# Substitutions in a minibinder against an Actinomycetes nitroreductase domain protein

The starting design is a 94-residue minibinder, modelled against a nitroreductase domain-containing protein from Actinomycetes.

Target sequence: MTPTPPPAQEALPGAAVDAVSHCMRTLRSVRRFLPADVDQATIDFVLEHTVQAGSAKNRQPWRFVVVRDRGTMATLGGWYRRGWQVMATRIRTSPDAGAAAAEHMRQMRQGLALTEHLASAPVAVVACFVPIPRNPANFFGGASIYPAIQNLLLAARAVGLGATLTTIQSLDMLEDSDHASLTAELRAILGIPADVVPAAVIPLGWPATPFGETRRQPVHAVAYAERWGNPWAGETNLALAGDCRA

Starting design: GKTLRIELDVNDDGDEREVIIVASDEDEDDFAKYMLLIFLALGDQVKADDSDEEIVKKAKANPEVMAELRKDVARFEGLDPDTVTGIKIELTVD

A model of the two together, with the target as the first chain:
């Protein structure tokens, strides 16, 4: 005797599912922006969806500084360029000879592009969180702020905006760092309190480059069944991508 | 395809020799390793959308960049930079 399953919850219509899938699959970092401004209503839409993220105990520890002032954007551009130069110097003096050199070259070019174009973005969002003092690793802050940032990126993509996310200030956390703090500089630029963590800087604008599908490792390379290392048996990752829900 | 050739002149207490590095873009990481050093040695002189050809051309035109590159390549190759007295680079595109 098989019990009747409960009534199914409403799934989104197929077209809406396809739209969500397309948004996720085409979410590429954008580092070059058209000169057109982004109006307040569009920024508000992005932020309203950003804050729909889950957070530990619904604490919603995120705070966002929205920068539109051209002088402040130029100052943020200089801040990012200093960070890029710090990273470039570290690589030059302790180069990575590993199999990822082509990826490192692409990343350094992408960072250089951002040094050239960040100040010309019409808006940047600086995503911050208020840490929980008893958690010295700030794990729960990161577990809350980055889901909110992902919502921000998806909402921006959905309305045709491009964005990129930089955490260049994380260079402050490297062992043997000897550069002036990037985090302290960012706080000074924006008046961020010492007990608030600026987790990312996110320039936004209308893309100067087209969106396109991203390249990712196949699911079977990063997922395990039941226990670490036990293969997740997927035949085709495209069947999981939602062009046919079968 | 693209091939980057780097020649180092080594003089270790009177013992002269050459070290020749040939990196083809068929081995993407091997090629990228040396292109990255050139790119970073250029610093403020490189633009994000410069081609590999432009990067190499800019470096060759600047003796100060080539002097820094000489030291960086020496370190990558496990050589004492003080024994490396010269560097030549050439990018071939076919």

The binder lays its first helix across a largely helical patch of the target. At one end, binder Glu28 pairs with target Arg106, and binder Asp29 hydrogen bonds to the target backbone at Ala101 and Ala102. Further along, binder Leu36, Phe39 and Leu40 cover a mostly nonpolar surface that includes target Trp84, Ile91, Met105, Met108 and Leu112.

A binder loop meets target Arg109 and Glu116 through the backbone of Ala48 and Asp50. Binder Asp52, in the second helix, forms a salt bridge with target Arg109, while Glu68 and Asp72, in the third, pair with target Arg92.

All structures here are computed, as is every verdict on whether a change strengthens, weakens or preserves binding; nothing is measured. Each step is made on the current lead, the best design up to that point, and compared with it.

## 1. K47Q + A48G + D52G

Against the target, K47Q + A48G + D52G is predicted to make a far worse binder. No reliable pose emerges, so only the old contacts offer clues. Binder Lys47 only grazes the target, but Ala48 rests on target Leu112 and Ala113, and Asp52 pairs with target Arg109. The glycines remove those side chains and may loosen the backbone, though the blame cannot be divided. The starting design remains the current lead.

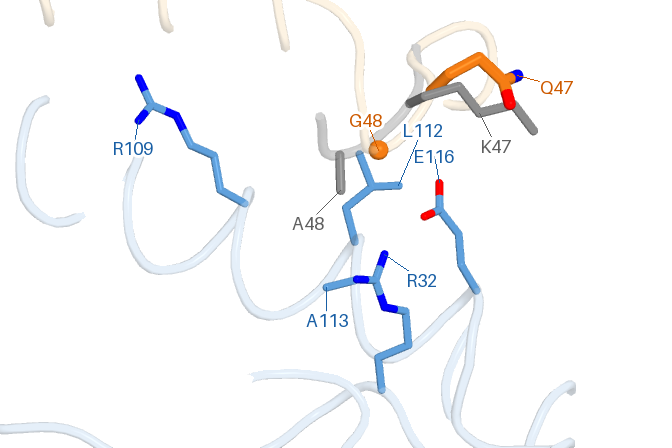
A48G and K47Q near target Arg109, Leu112, Ala113 and Glu116, with old side chains in gray, new ones in orange and target residues in blue. In every panel, a dashed line is a polar contact in that particular model; the discussion ignores those that don't recur across predictions.

## 2. D29E + E68M

Compared with the current lead, D29E + E68M is predicted to leave the design a better binder. Binder Glu29 keeps part of the aspartate's role, touching target Ala100 and hydrogen bonding to the backbone of Ala101. Binder Met68 trades the salt bridge with target Arg92 for packing against it, which an arginine's long carbon stem allows. Binder Lys33 and Leu36 also gain contact with target Ala101. Either substitution could be responsible, and both are carried forward.

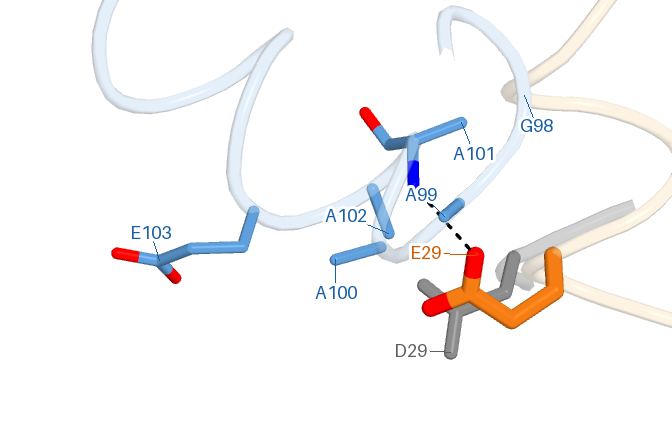
D29E beside the target stretch from Gly98 to Glu103.

## 3. E29R + L36K + D72A

E29R + L36K + D72A leaves the predicted hold on the target far looser. Binder Arg29 shifts to target Ala97 and Gly98. Binder Lys36 leaves target His104 and Met105 and hydrogen bonds to the backbone of Ile91 and Ser94, while binder Ala72 loses the link to target Arg92. Adding positive charge and removing acids plausibly suits this arginine-rich site poorly. The variant is dropped.

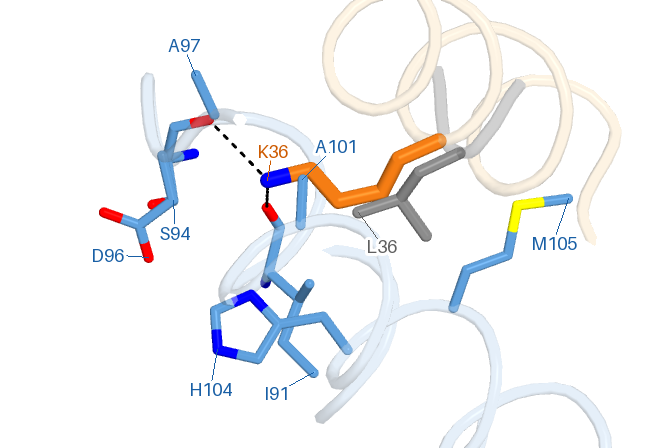
L36K among target Ile91, Ser94, Ala101, His104 and Met105.

## 4. E28D

E28D makes for an essentially unchanged binder in the prediction. Binder Glu28 touches target Ala102 and pairs with Arg106, whereas the shorter aspartate makes no lasting contact. Binder Glu29 also loses its contacts with target Ala100 and Ala101. These interactions at the edge of the site appear dispensable here. The current lead keeps Glu28.

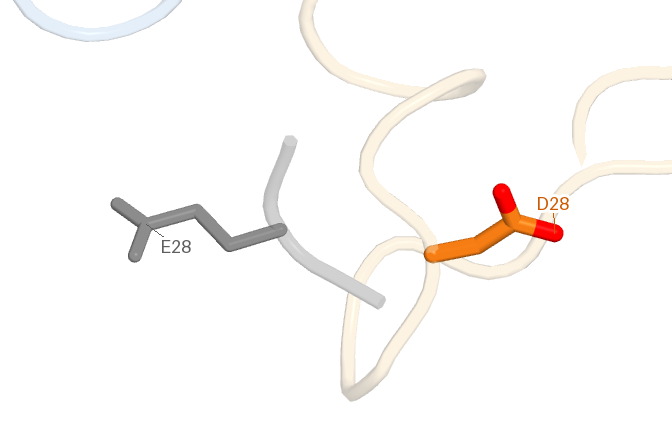
E28D, with the old binder laid onto the new pose and no target residue close enough to be drawn.

## 5. E28W

Relative to the current lead, E28W is expected to give a poorer binder. Binder Trp28 still touches target Ala102 but cannot form the salt bridge with Arg106. Since aspartate loses that bridge at no evident cost, the likelier problem is a bulky, nonpolar ring at a polar edge. The substitution is not kept.

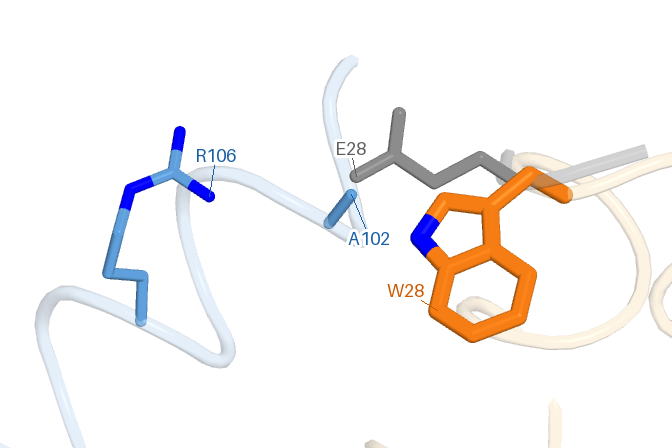
E28W next to target Ala102 and Arg106.

## 6. A48L

A48L loosens the binder's modelled grip on the target. The backbone of binder Ala48 hydrogen bonds to target Arg109 and Glu116, with its methyl against Leu112 and Ala113. Leucine retains only the contacts with target Ala113 and Glu116, and the distant binder Glu28 loses its partners too. The larger side chain probably keeps the loop from seating closely, and the current lead retains alanine.

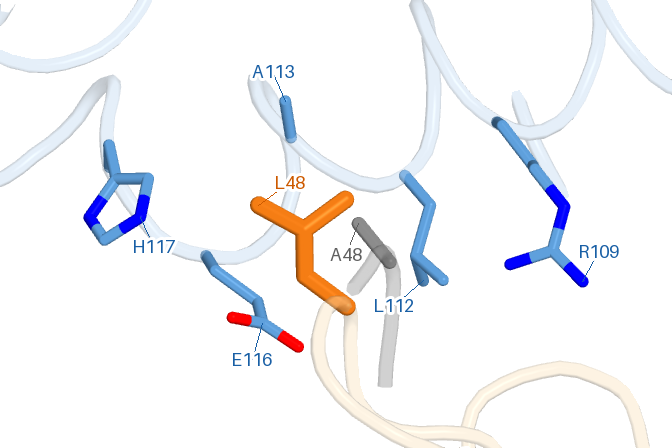
A48L with target Arg109, Leu112, Ala113, Glu116 and His117.

## 7. L36A

Against the target, L36A makes for a far worse predicted binder. Binder Leu36 spans target Ala101, His104 and Met105, but alanine reaches only Ala101. The salt bridge from binder Glu28 to target Arg106 also disappears. So large a loss from a single substitution suggests that leucine fills a space central to seating the helix. Leu36 stays.

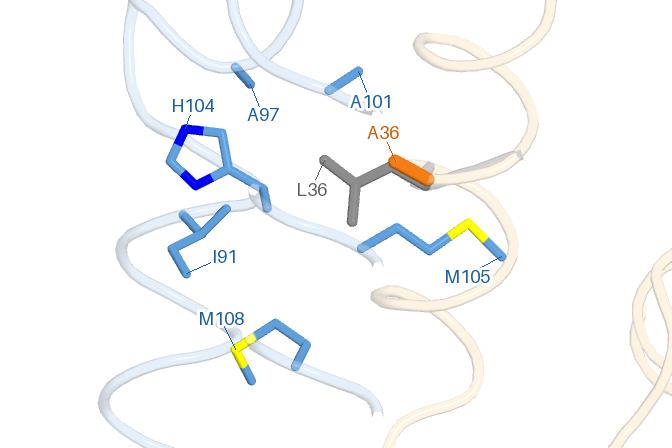
L36A facing target Ile91, Ala101, His104, Met105 and Met108.

## 8. E29K + K33F + M35I

Set against the current lead, E29K + K33F + M35I is predicted to leave a poorer binder. Binder Lys29 has no stable contact, having lost the glutamate's hydrogen bond to the backbone of target Ala101. Binder Phe33 adds target Ala97 to the old contacts with Gly98 and Ala101, and position 35 only brushes target Met105 either way. The charge reversal is a reasonable suspect, but it is not tested alone. None of these is kept.

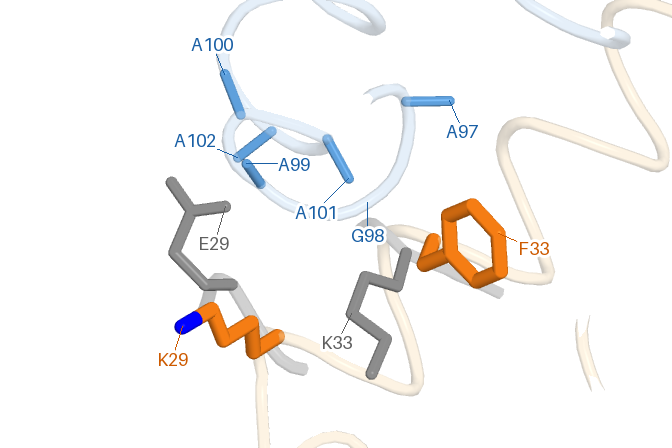
K33F and E29K along the target stretch from Ala97 to Ala102.

## 9. K33T + K47I + A48Y

K33T + K47I + A48Y leaves the computed hold far weaker, and the model cannot place the binder with confidence. In the current lead, binder Lys33 lies on target Gly98 and Ala101, and Lys47 is peripheral. Tyrosine may crowd binder position 48 against target Leu112 and Ala113, as leucine seems to, although the other substitutions could contribute. The current lead stands.

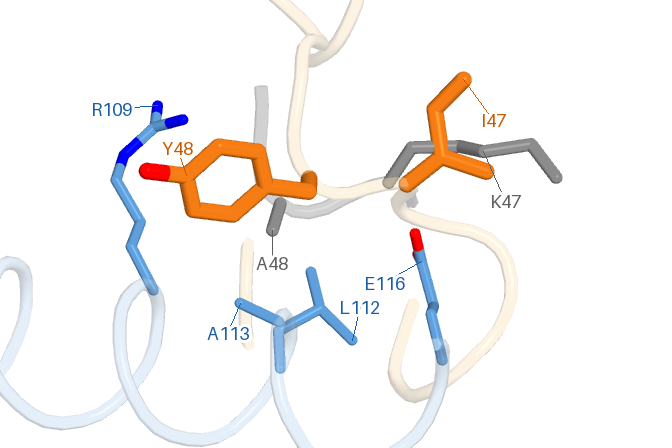
A48Y and K47I near target Arg109, Leu112, Ala113 and Glu116.

## 10. L36K

On its own, L36K is predicted to make a worse binder. Binder Lys36 still lies against target His104 and Met105, and adds a hydrogen bond to His104 and a salt bridge with Asp96. However, it loses target Ala101, and binder Leu40 loses target Met108. The new polar contacts apparently fail to repay the cost of placing a charge in a nonpolar patch, and leucine is retained. The drop is smaller than in step 3, suggesting that E29R, D72A or both add to the damage there.

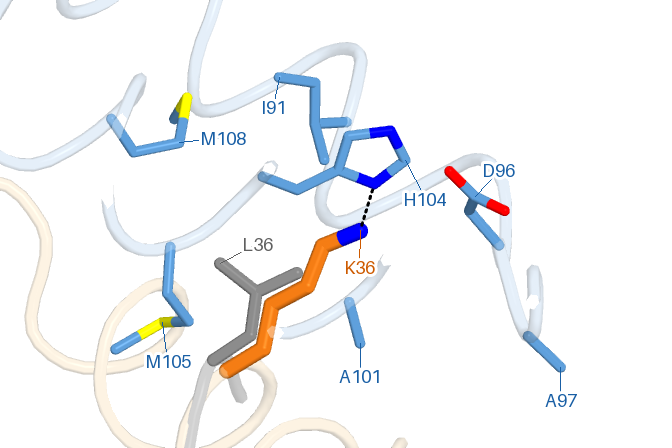
L36K with target Asp96, Ala101, His104, Met105 and Met108.

## 11. K47T

Compared with the current lead, K47T is expected to leave binding about the same. Lysine and threonine at this binder loop position both merely skim target Leu112 and Glu116, with threonine also near Arg109. That tolerance hints that position 47 is not the main trouble in steps 1 and 9, though different residues are used there. Lys47 stays.

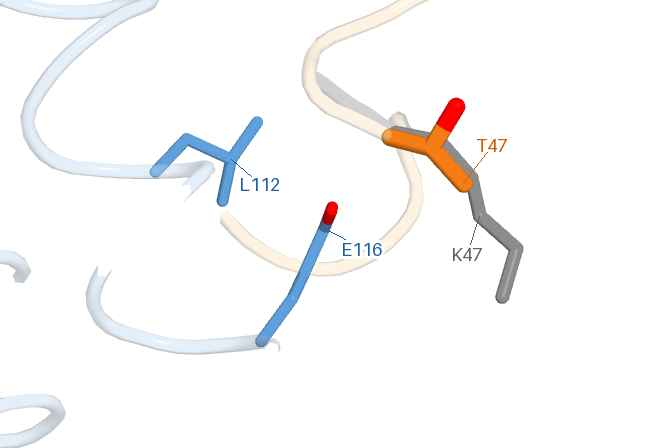
K47T beside target Leu112 and Glu116.

## 12. A32Y

A32Y leaves the predicted hold much as it is. Binder Tyr32 keeps the alanine's contacts with target Ala101 and Ala102 and extends to Met105. Meanwhile binder Glu28 loses target Ala102 and Arg106. There is evidently room for a ring here, but the extra packing brings no net benefit, and it is not adopted.

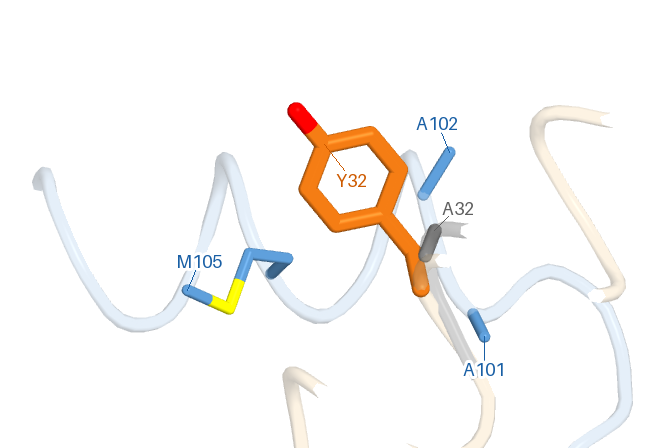
A32Y against target Ala101, Ala102 and Met105.

## 13. E28D + F39Y + D50E

Against the target, E28D + F39Y + D50E makes for a far worse binder in the model, with no dependable pose. E28D is neutral alone, which points toward the other substitutions. Binder Phe39 sits among target Trp84, Met105, Met108, Arg109 and Leu112, where a hydroxyl could be buried without a partner. D50E might instead disturb the binder loop's backbone bond to target Arg109. The variant is set aside.

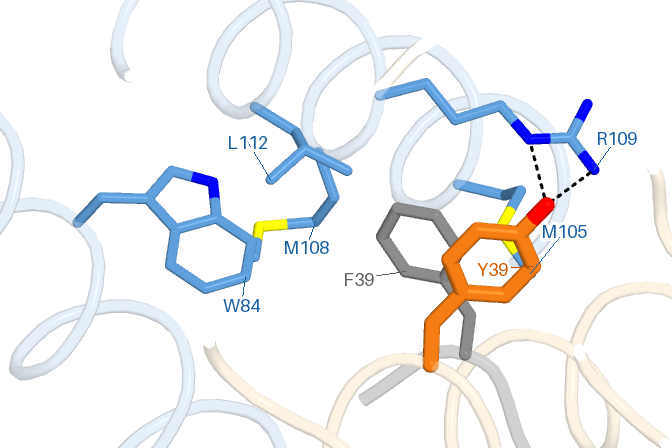
F39Y among target Trp84, Met105, Met108, Arg109 and Leu112.

## 14. A48S

Relative to the current lead, A48S is predicted to give a better binder. Binder Ser48 preserves the backbone bonds to target Arg109 and Glu116 and the packing on Leu112 and Ala113, and adds a side-chain hydrogen bond to Glu116. Serine seems small enough to fit where leucine does not, while offering the acid a hydroxyl. Elsewhere, binder Asp49 loses a salt bridge with target Arg32. Binder Asp44 gains a hydrogen bond to target Gln85, but this also occurs in poorer variants. A48S is carried forward.

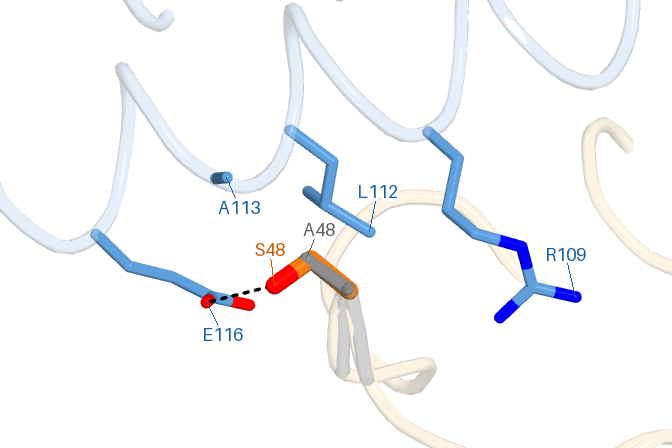
A48S with target Arg109, Leu112, Ala113 and Glu116.

## 15. L36E + F39E

L36E + F39E leaves the modelled hold far looser, and no trustworthy pose is found. Binder Leu36 and Phe39 together cover target Met105 and its largely nonpolar neighbors. Glutamates would remove that packing and bury negative charge, which the nearby target arginines presumably cannot offset. Both substitutions are discarded.

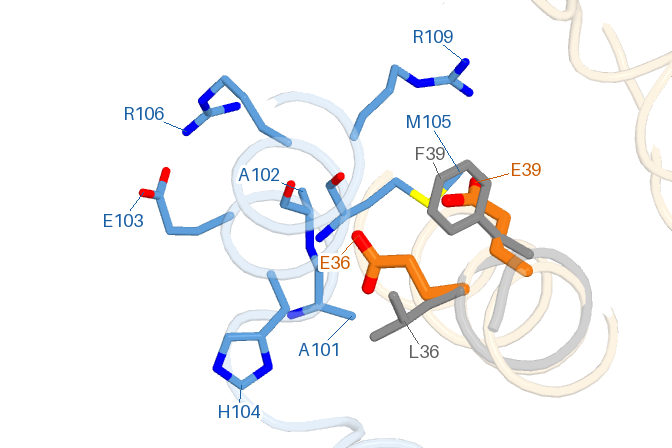
F39E and L36E, with the variant laid onto the earlier design's pose, near target Ala101, His104, Met105, Arg106 and Arg109.

## 16. E29Q + D44L + D52E

Against the target, E29Q + D44L + D52E is predicted to make a better binder. Binder Gln29 keeps the current lead's bonds to the backbone of target Ala101 and Ala102. Its amide, which can donate hydrogen bonds, also engages target Glu103. Binder Leu44 exchanges the hydrogen bond to target Gln85 for packing on Arg81, Trp84, Gln85 and Thr115, extending the nonpolar interface. Binder position 52 has only marginal contact with target Arg109 before and after. The contacts point to Gln29 and Leu44, though neither is isolated. All three substitutions are kept.

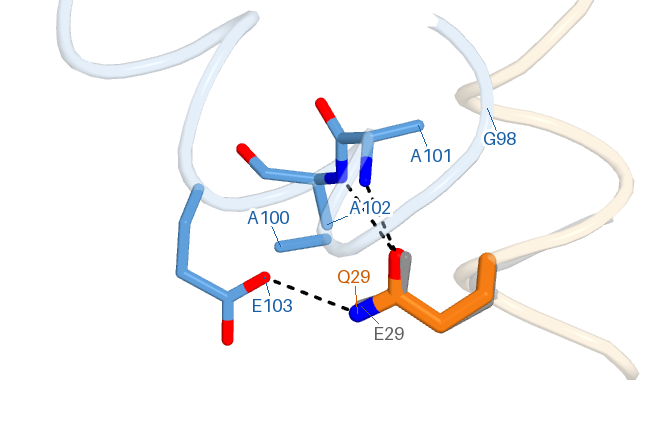
E29Q beside target Gly98, Ala100, Ala101, Ala102 and Glu103.

## The resulting design

The best design overall comes from step 16 and differs from the start by D29Q + D44L + A48S + D52E + E68M. It is predicted to bind far better than the starting design, with a confidently modelled interface.

Final sequence: GKTLRIELDVNDDGDEREVIIVASDEDEQDFAKYMLLIFLALGLQVKSDDSEEEIVKKAKANPEVMAMLRKDVARFEGLDPDTVTGIKIELTVD

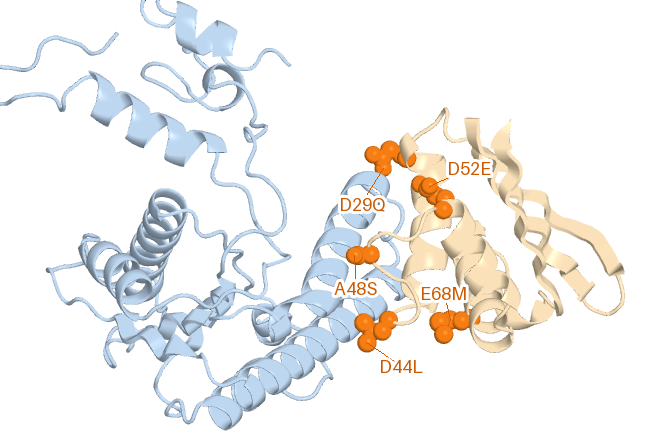
The whole final complex, with the target in pale blue, the binder in pale orange and side chains that differ from the start as orange spheres.

## What this target wants from a binder

The predictions favor a nonpolar core of binder Leu36, Phe39 and Leu40 over the surface around target Trp84, Ile91, Met105 and Met108, probably helped by Leu44. Position 36 has the most direct evidence, since both alanine and lysine there weaken predicted binding.

Around that core, they favor a small residue at binder position 48, with serine the best tried, positioned to bond with target Arg109 and Glu116. The best design also has glutamine at 29 for the target backbone at Ala101 and Ala102, and Met68 and Asp72 against target Arg92, though these are only varied in combinations. Binder positions 32 and 47 tolerate the single substitutions tried, and the salt bridge from Glu28 appears optional.

The predictions argue against shrinking or charging the core, and against bulky residues at binder positions 28 and 48. More tentatively, they disfavor positive charge at 29, a hydroxyl on the ring at 39 and glycines around the loop that meets target Arg109.